Researcher: The target is a DUF1330 domain-containing protein from Alphaproteobacteria, possibly just one domain of it. Its sequence is: MAAYIIVDLDIKDAGTFERYRQEVPALIRKHGGEYLVRGGAVRVYEGAWQPKRVVLFRFPSMRAIDDFMNDPAYAELKALRHAIADTDLVAVEGV

The starting nanobody, numbered sequentially rather than by an antibody scheme, is: QVQLQESGGGLVQPGGSLRLSCAASGTSISALVLGWYRQAPGKERELVASILSSGKTFYAESVEGRFTISRDNVKNTLYLQMNSLKPEDTAMYYCRDLITKSWGQGTQVTVSS

Folding the sequences together gives this model.
């Protein structure tokens, strides 16, 4: 079953983030992932959640997401992202 | 556990240069993901430069073109070369291991005219 990563980012350093986001696509592709949403416009219809920047990835499986999240090459980029953005990130299985 | 010690801060005129050093102990610097932060009075710490284990570097827009992060694996030391310094660069500067979140003690840089 396809699986998805949903990210909400509150970016504190836009310049460093721009450089960071250029490095991520290769790691996403390595694990069979693809962007479905990359910071598109957000409209809140209900609830208290006020997203800042939403990113949505599709992966072939939850295992593929686990492999991406545990990839040593991603660990360093993840640390950089944490230094320049507040992040909420979840993985969810699709239908 | 990595231990980090900054040095090289001081008082400098606008347009001047300084080189900060961060000596690492407890592990090899070549395997670390490192950054320089600064904290001006009344502000939060902000990342100004970082270097990945691969050697790839990243800079805040406010310092790009003026600051250079580098490391010397033989001396196990991280550097920040700061050129064309401005009064707004006045801050306490810290080095940090971005993976373990370990901080150094800080070194003061003051740019005054």
């Amino acid at each position: 079953m396809a699986a998805y990563i949903i990210v909400d980012l509150d970016i504190k350093d836009a310049g460093t983030f721009e450089r960071y986001r250029q490095e991520v696509p290769a790691l996403i592709r390595k694990h069979g992932g693809e962007y479905l949403v990359r910071g598109g416009a957000v409209r809140v219809y209900e609830g208290a959640w006020q997203p800042k920047r939403v990113v949505l990835f599709r992966f072939p499986s939850m295992r593929a997401i686990d492999d991406f999240m545990n990839d040593p090459a991603y660990a360093e980029l993840k640390a950089l992202r944490h230094a320049i953005a507040d992040t909420d990130l979840v993985a969810v299985e699709g239908v | 556990q990595v231990q980090l010690q900054e040095s090289g801060g001081g008082l400098v005129q606008p347009g001047g240069s300084l080189r900060l050093s961060c000596a690492a102990s407890g592990t090899s610097i070549s395997a670390l993901v490192l950054g320089w932060y600064r904290q001006a009075p009344g502000k939060e710490r902000e990342l100004v430069a970082s270097i990945l284990s691969s050697g790839k570097t990243f800079y805040a827009e406010s310092v790009e073109g003026r600051f250079t992060i580098s490391r010397d694996n033989v001396k196990n030391t991280l550097y920040l070369q700061m050129n064309s310094l401005k009064p707004e660069d006045t801050a306490m500067y810290y080095c940090r291991d971005l993976i373990t979140k370990s901080w150094g003690q800080g070194t003061q840089v003051t740019v005054s005219s």

Where does it sit?

Modeller: On a mostly helical surface formed by target residues from Asp13 to Glu23 and from Ala75 to Ile84, chiefly through its CDR2 loop. All structures and binding changes here are computed, and none is confirmed by measurement.

Researcher: Weaker or stronger: the binder with serine 53 to asparagine, in CDR2?

Modeller: Much weaker, by prediction. Ser53 hydrogen-bonds to the target's Glu76 through both backbone and side chain, whereas the mutant has no reliable pose. The longer asparagine probably cannot keep that geometry.

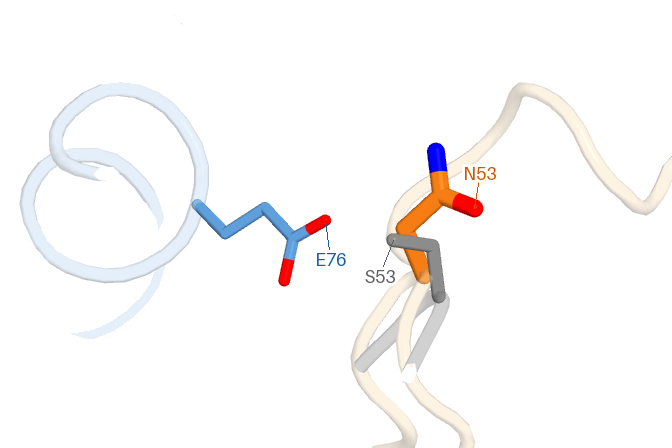
Serine 53 to asparagine beside target Glu76, with the old side chain gray, the new one orange and target residues blue. The close-ups each come from a single predicted structure, whose polar contacts are dashed; only those that persist from model to model count as bonds in the text.

Researcher: Is binding preserved, improved, or reduced following serine 53 to aspartate?

Modeller: Sharply reduced in the model, again without a settled pose. Like asparagine, aspartate replaces a hydroxyl that seems well placed, and it also brings negative charge toward the target's Glu76.

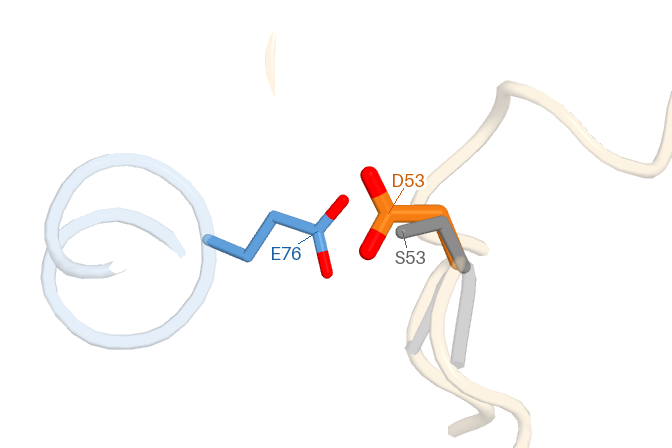
Serine 53 to aspartate, overlaid on the earlier pose by target Glu76.

Researcher: Would the threonine 57 to tryptophan mutant, also in CDR2, bind better or worse than the running best?

Modeller: Neither; it is predicted to be about the same. Thr57 makes a backbone hydrogen bond to the target's Arg19, while tryptophan keeps no consistent contact. That bond appears dispensable.

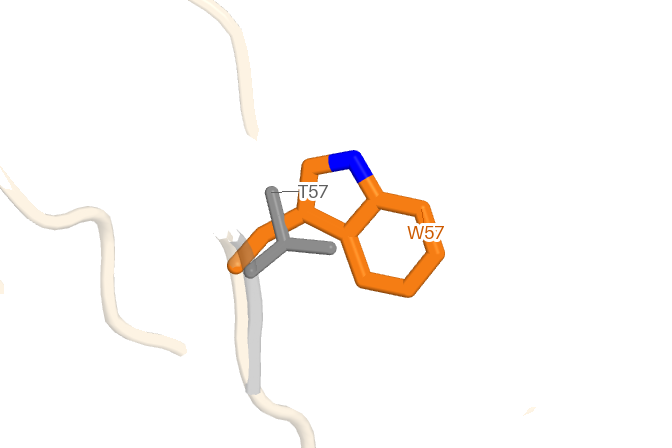
Threonine 57 to tryptophan, with no target residue close enough to draw.

Researcher: Weaker or stronger with leucine 52 to arginine, in CDR2?

Modeller: Predicted to be far weaker. Leu52 grazes the target's Glu76 and Leu77, and with arginine the placement becomes uncertain. Arginine could pair with glutamate, but its charge may sit badly beside Leu77.

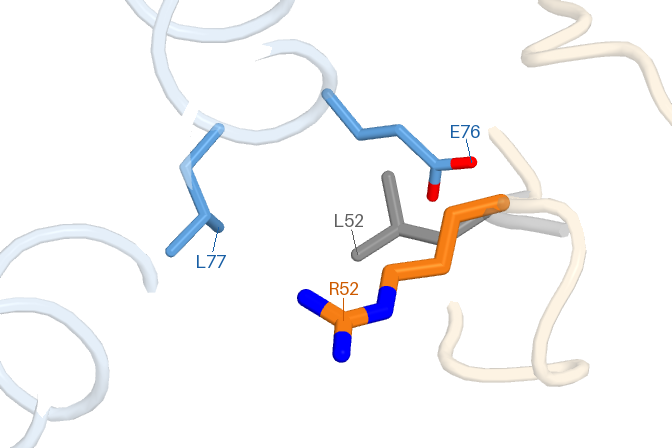
Leucine 52 to arginine, overlaid on the earlier pose by target Glu76 and Leu77.

Researcher: Does phenylalanine 58 to tyrosine, in CDR2, preserve, improve or reduce binding?

Modeller: It greatly reduces predicted binding. Phe58 rests against the target's Arg19 and Leu80, and the mutant finds no dependable fit. The ring may be too enclosed to accommodate a hydroxyl, which needs room and a polar partner.

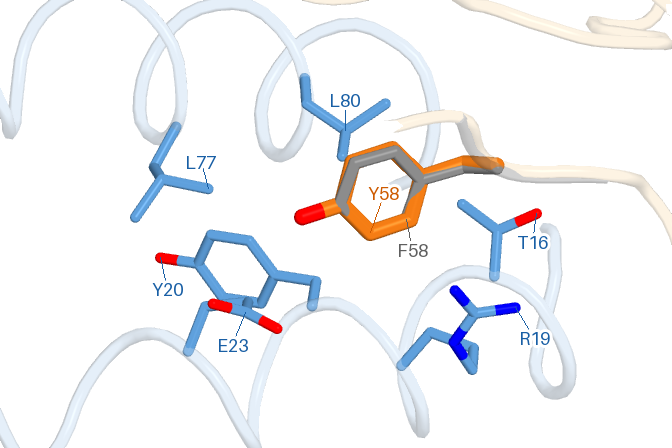
Phenylalanine 58 to tyrosine, overlaid on the earlier pose among target Thr16, Arg19, Tyr20, Glu23, Leu77 and Leu80.

Researcher: Is serine 54 to arginine, in CDR2, better or worse than the running best?

Modeller: Worse, as modelled. Ser54 only brushes the target's Glu76, and the mutant's position is unresolved despite the complementary charge. So slight a contact does little to explain the loss.

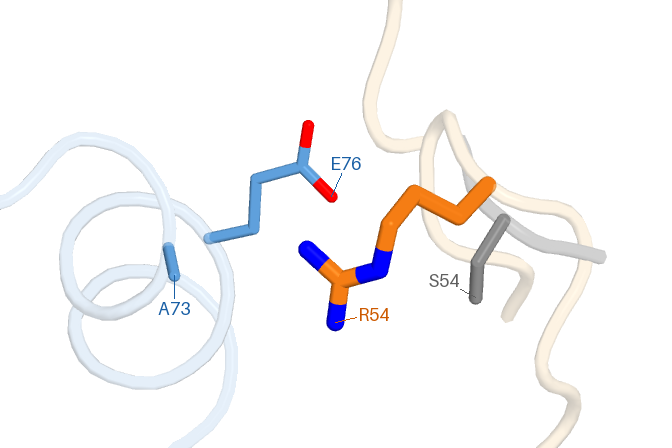
Serine 54 to arginine near target Ala73 and Glu76.

Researcher: Weaker or stronger with threonine 57 to aspartate?

Modeller: Neither, by prediction. Aspartate keeps threonine's backbone hydrogen bond to the target's Arg19 and adds no salt bridge. Together with the tryptophan result, this suggests the side chain matters little here.

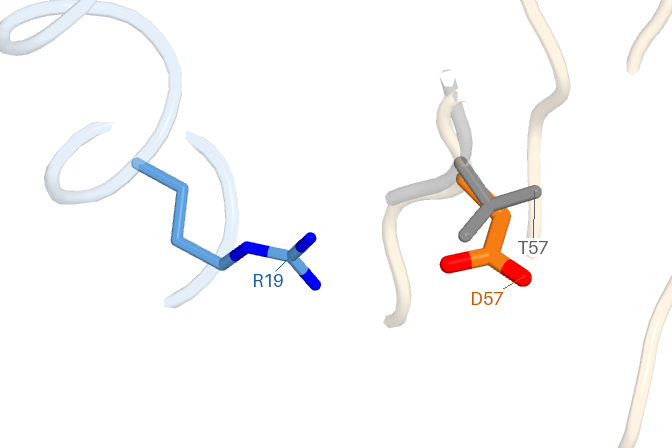
Threonine 57 to aspartate beside target Arg19.

Researcher: Is binding preserved, improved, or reduced by serine 50 to tyrosine, in CDR2?

Modeller: Heavily reduced in the calculation. Ser50 just reaches the target's Leu80, and tyrosine leaves no convincing pose. There is probably too little space for a ring.

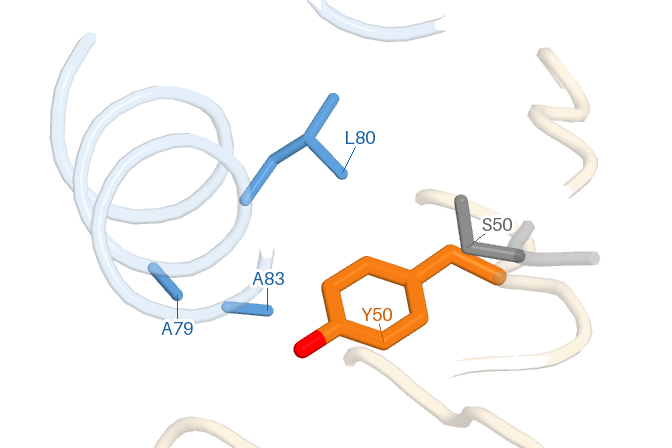
Serine 50 to tyrosine near target Ala79, Leu80 and Ala83.

Researcher: Would valine 33 to tryptophan, in CDR1, bind better or worse than the running best?

Modeller: Far worse, the model says. Val33 lies against the target's Glu76, while the mutant cannot be placed with confidence. The bulky indole likely crowds the helix.

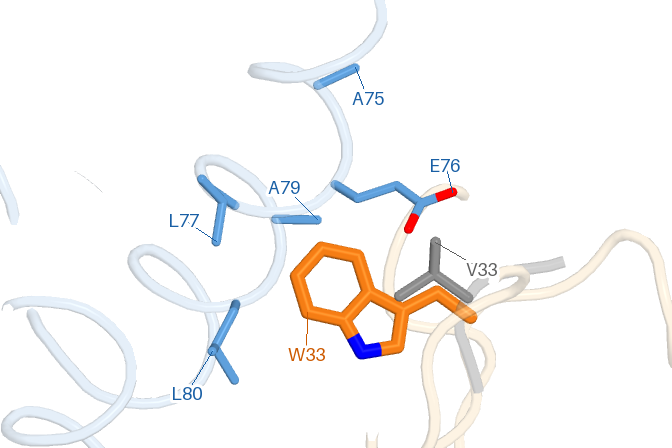
Valine 33 to tryptophan near target Ala75, Glu76, Leu77, Ala79 and Leu80.

Researcher: Weaker or stronger with valine 33 to arginine?

Modeller: Expected to be much weaker. Valine's contact with the target's Glu76 gives way to an uncertain pose. Size seems to outweigh any charge attraction.

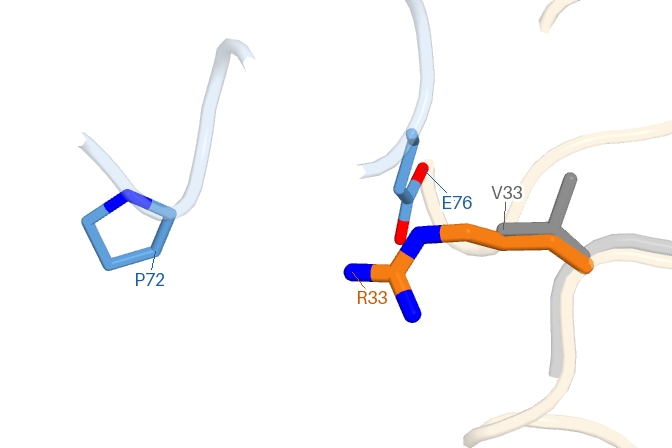
Valine 33 to arginine, overlaid on the earlier pose by target Pro72 and Glu76.

Researcher: Does leucine 52 to phenylalanine preserve, improve or reduce binding?

Modeller: Predicted binding is preserved. The ring presses on the target's Glu76 and Leu77, which leucine only skims, and reaches Leu80. The binder's Leu47 also meets target Ile84, but its Lys56 stops packing against target Glu23. These changes may cancel, and the running best keeps leucine.

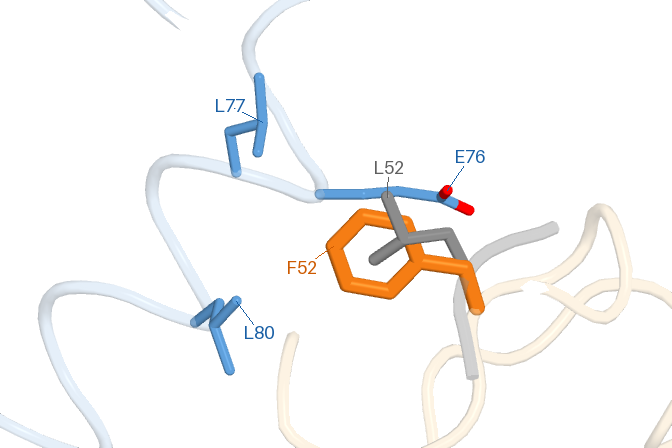
Leucine 52 to phenylalanine beside target Glu76, Leu77 and Leu80.

Researcher: Is leucine 52 to histidine better or worse than the running best?

Modeller: Far worse in the prediction, with no trustworthy pose to replace leucine's light contact with target Glu76 and Leu77. Since phenylalanine fits and arginine does not, polarity is a likelier obstacle than ring shape.

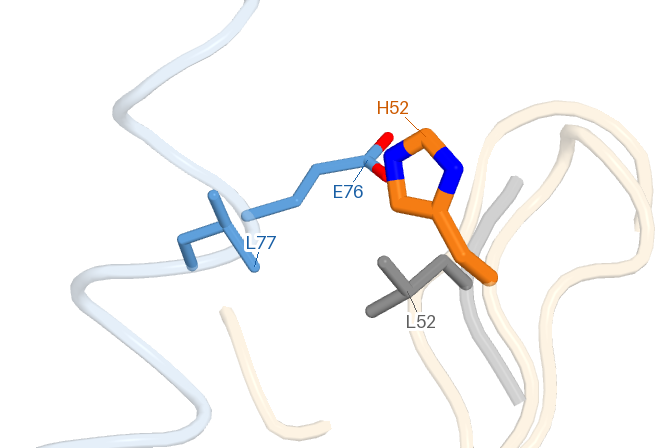
Leucine 52 to histidine, overlaid on the earlier pose by target Glu76 and Leu77.

Researcher: Weaker or stronger with valine 33 to lysine?

Modeller: Much weaker, as computed. Valine sits against the target's Glu76, but lysine yields no clear arrangement. Like tryptophan and arginine, it is probably too long for the space.

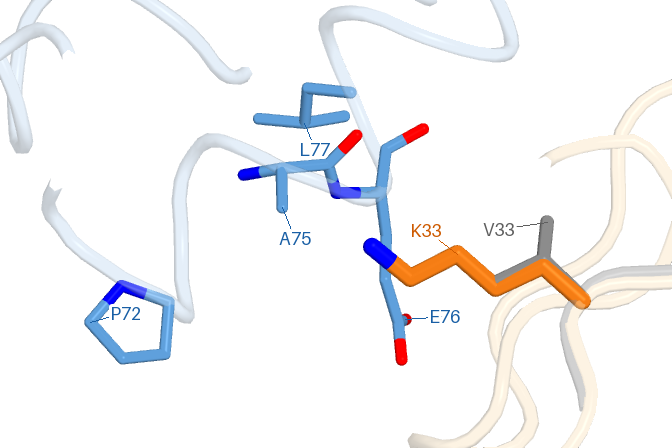
Valine 33 to lysine, overlaid on the earlier pose by target Pro72, Ala75, Glu76 and Leu77.

Researcher: Is binding preserved, improved, or reduced following serine 50 to alanine?

Modeller: Improved, by prediction, so this mutant becomes the running best. Alanine touches the target's Leu80 as lightly as serine does, and the binder's framework Leu47 now leans on target Ile84. Removing a hydroxyl while staying small may suit this nonpolar patch.

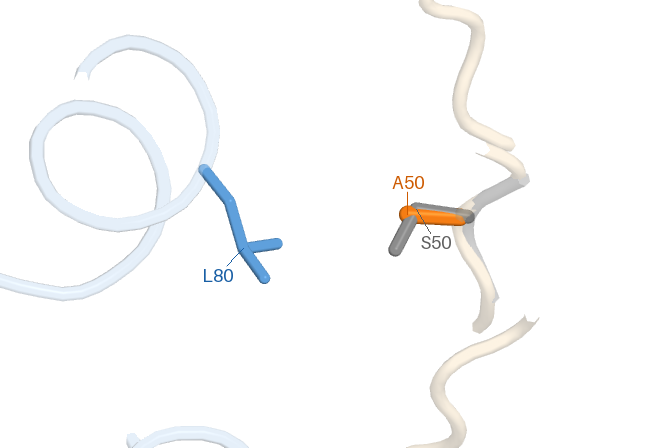
Serine 50 to alanine beside target Leu80.

Researcher: Would adding leucine 98 to tyrosine, in CDR3, make the running best better or worse?

Modeller: Far worse, as modelled. Leu98 makes only glancing contact with the target's Ala79, and the mutant's pose is in doubt. Crowding is possible, but the contacts don't settle the cause.

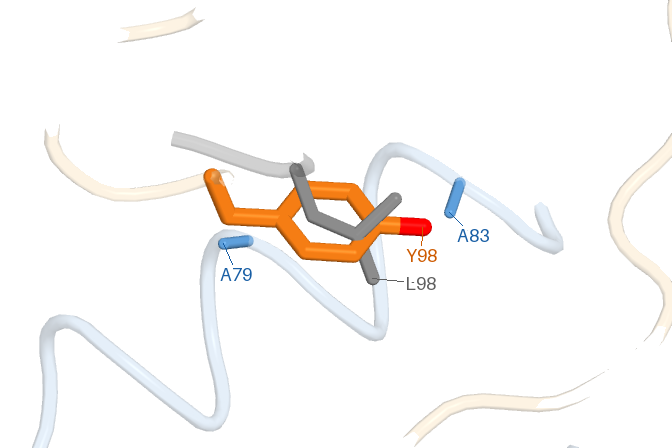
Leucine 98 to tyrosine near target Ala79 and Ala83.

Researcher: Weaker or stronger with tyrosine 59 to tryptophan, in CDR2?

Modeller: Predicted to be stronger, and the mutation joins Ala50 in the running best. Tyr59 has a backbone hydrogen bond to the target's Thr16. Tryptophan keeps it, adds one directly between the two backbones, and lies against target Arg19. A broad indole suits arginine's long side chain, which may help seat the loop.

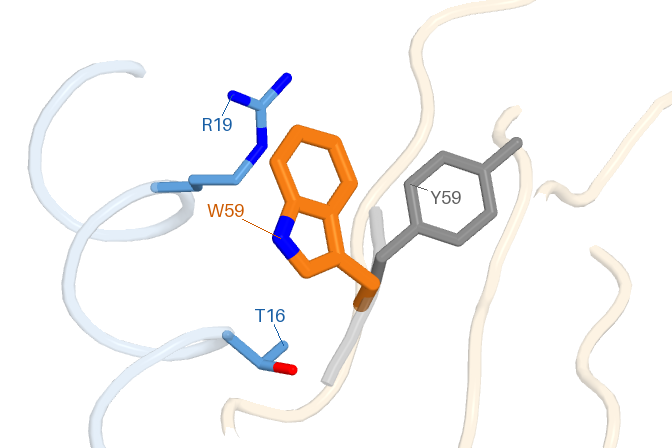
Tyrosine 59 to tryptophan beside target Thr16 and Arg19.

Researcher: Does valine 33 to alanine preserve, improve or reduce binding?

Modeller: It improves predicted binding and is kept. Alanine retains valine's contact with the target's Glu76. The binder's Leu52 now settles against target Glu76 and Leu77, and its Glu61 gains a backbone hydrogen bond to target Asp13. Less bulk may let the surfaces close, consistent with the losses from larger residues here.

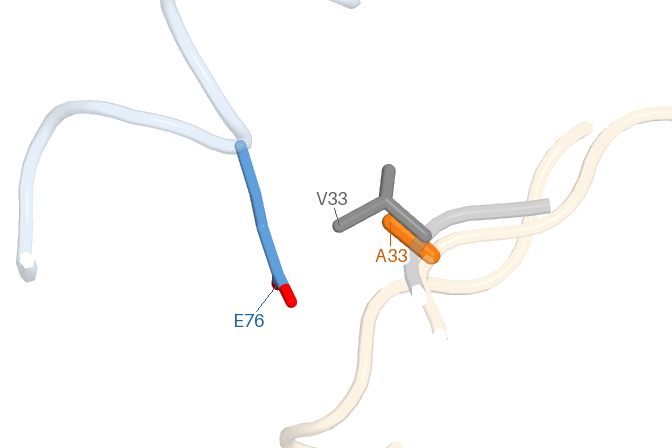
Valine 33 to alanine beside target Glu76.

Researcher: Which design is best overall?

Modeller: The one combining valine 33 to alanine, serine 50 to alanine and tyrosine 59 to tryptophan. It is predicted to bind far better than the start, with a confidently modelled interface. Its sequence is: QVQLQESGGGLVQPGGSLRLSCAASGTSISALALGWYRQAPGKERELVAAILSSGKTFWAESVEGRFTISRDNVKNTLYLQMNSLKPEDTAMYYCRDLITKSWGQGTQVTVSS

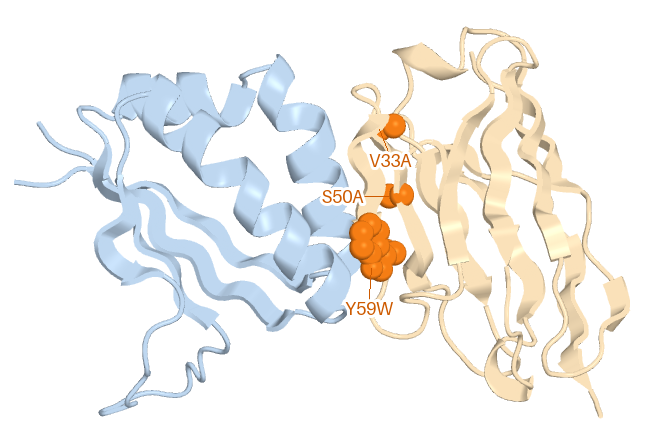
The final complex, with the target pale blue, the binder pale orange and the changed side chains as orange spheres.

Researcher: What does this target want from a binder?

Modeller: Around the target's Glu76, the predictions favor a close fit from the binder's small Ala33, hydrogen-bonding Ser53 and nonpolar leucine or phenylalanine at 52, with Ile99 also in contact. They favor alanine at 50 beside target Leu80, where nearby Ile84 meets the binder's Leu47.

On the other helix, they favor aromatic rings: Phe58 bridges from target Thr16, Arg19, Tyr20 and Glu23 across to Leu80, and Trp59 lies against Arg19. The binder's Lys56 keeps a salt bridge to target Glu23, and position 57 appears tolerant.

They argue against bulk at binder positions 33 and 50, polar residues at 52, asparagine or aspartate at 53, and tyrosine at 58 or 98. Positive charge near the target's Glu76 lowers predicted binding at each position tried: 33, 52 and 54.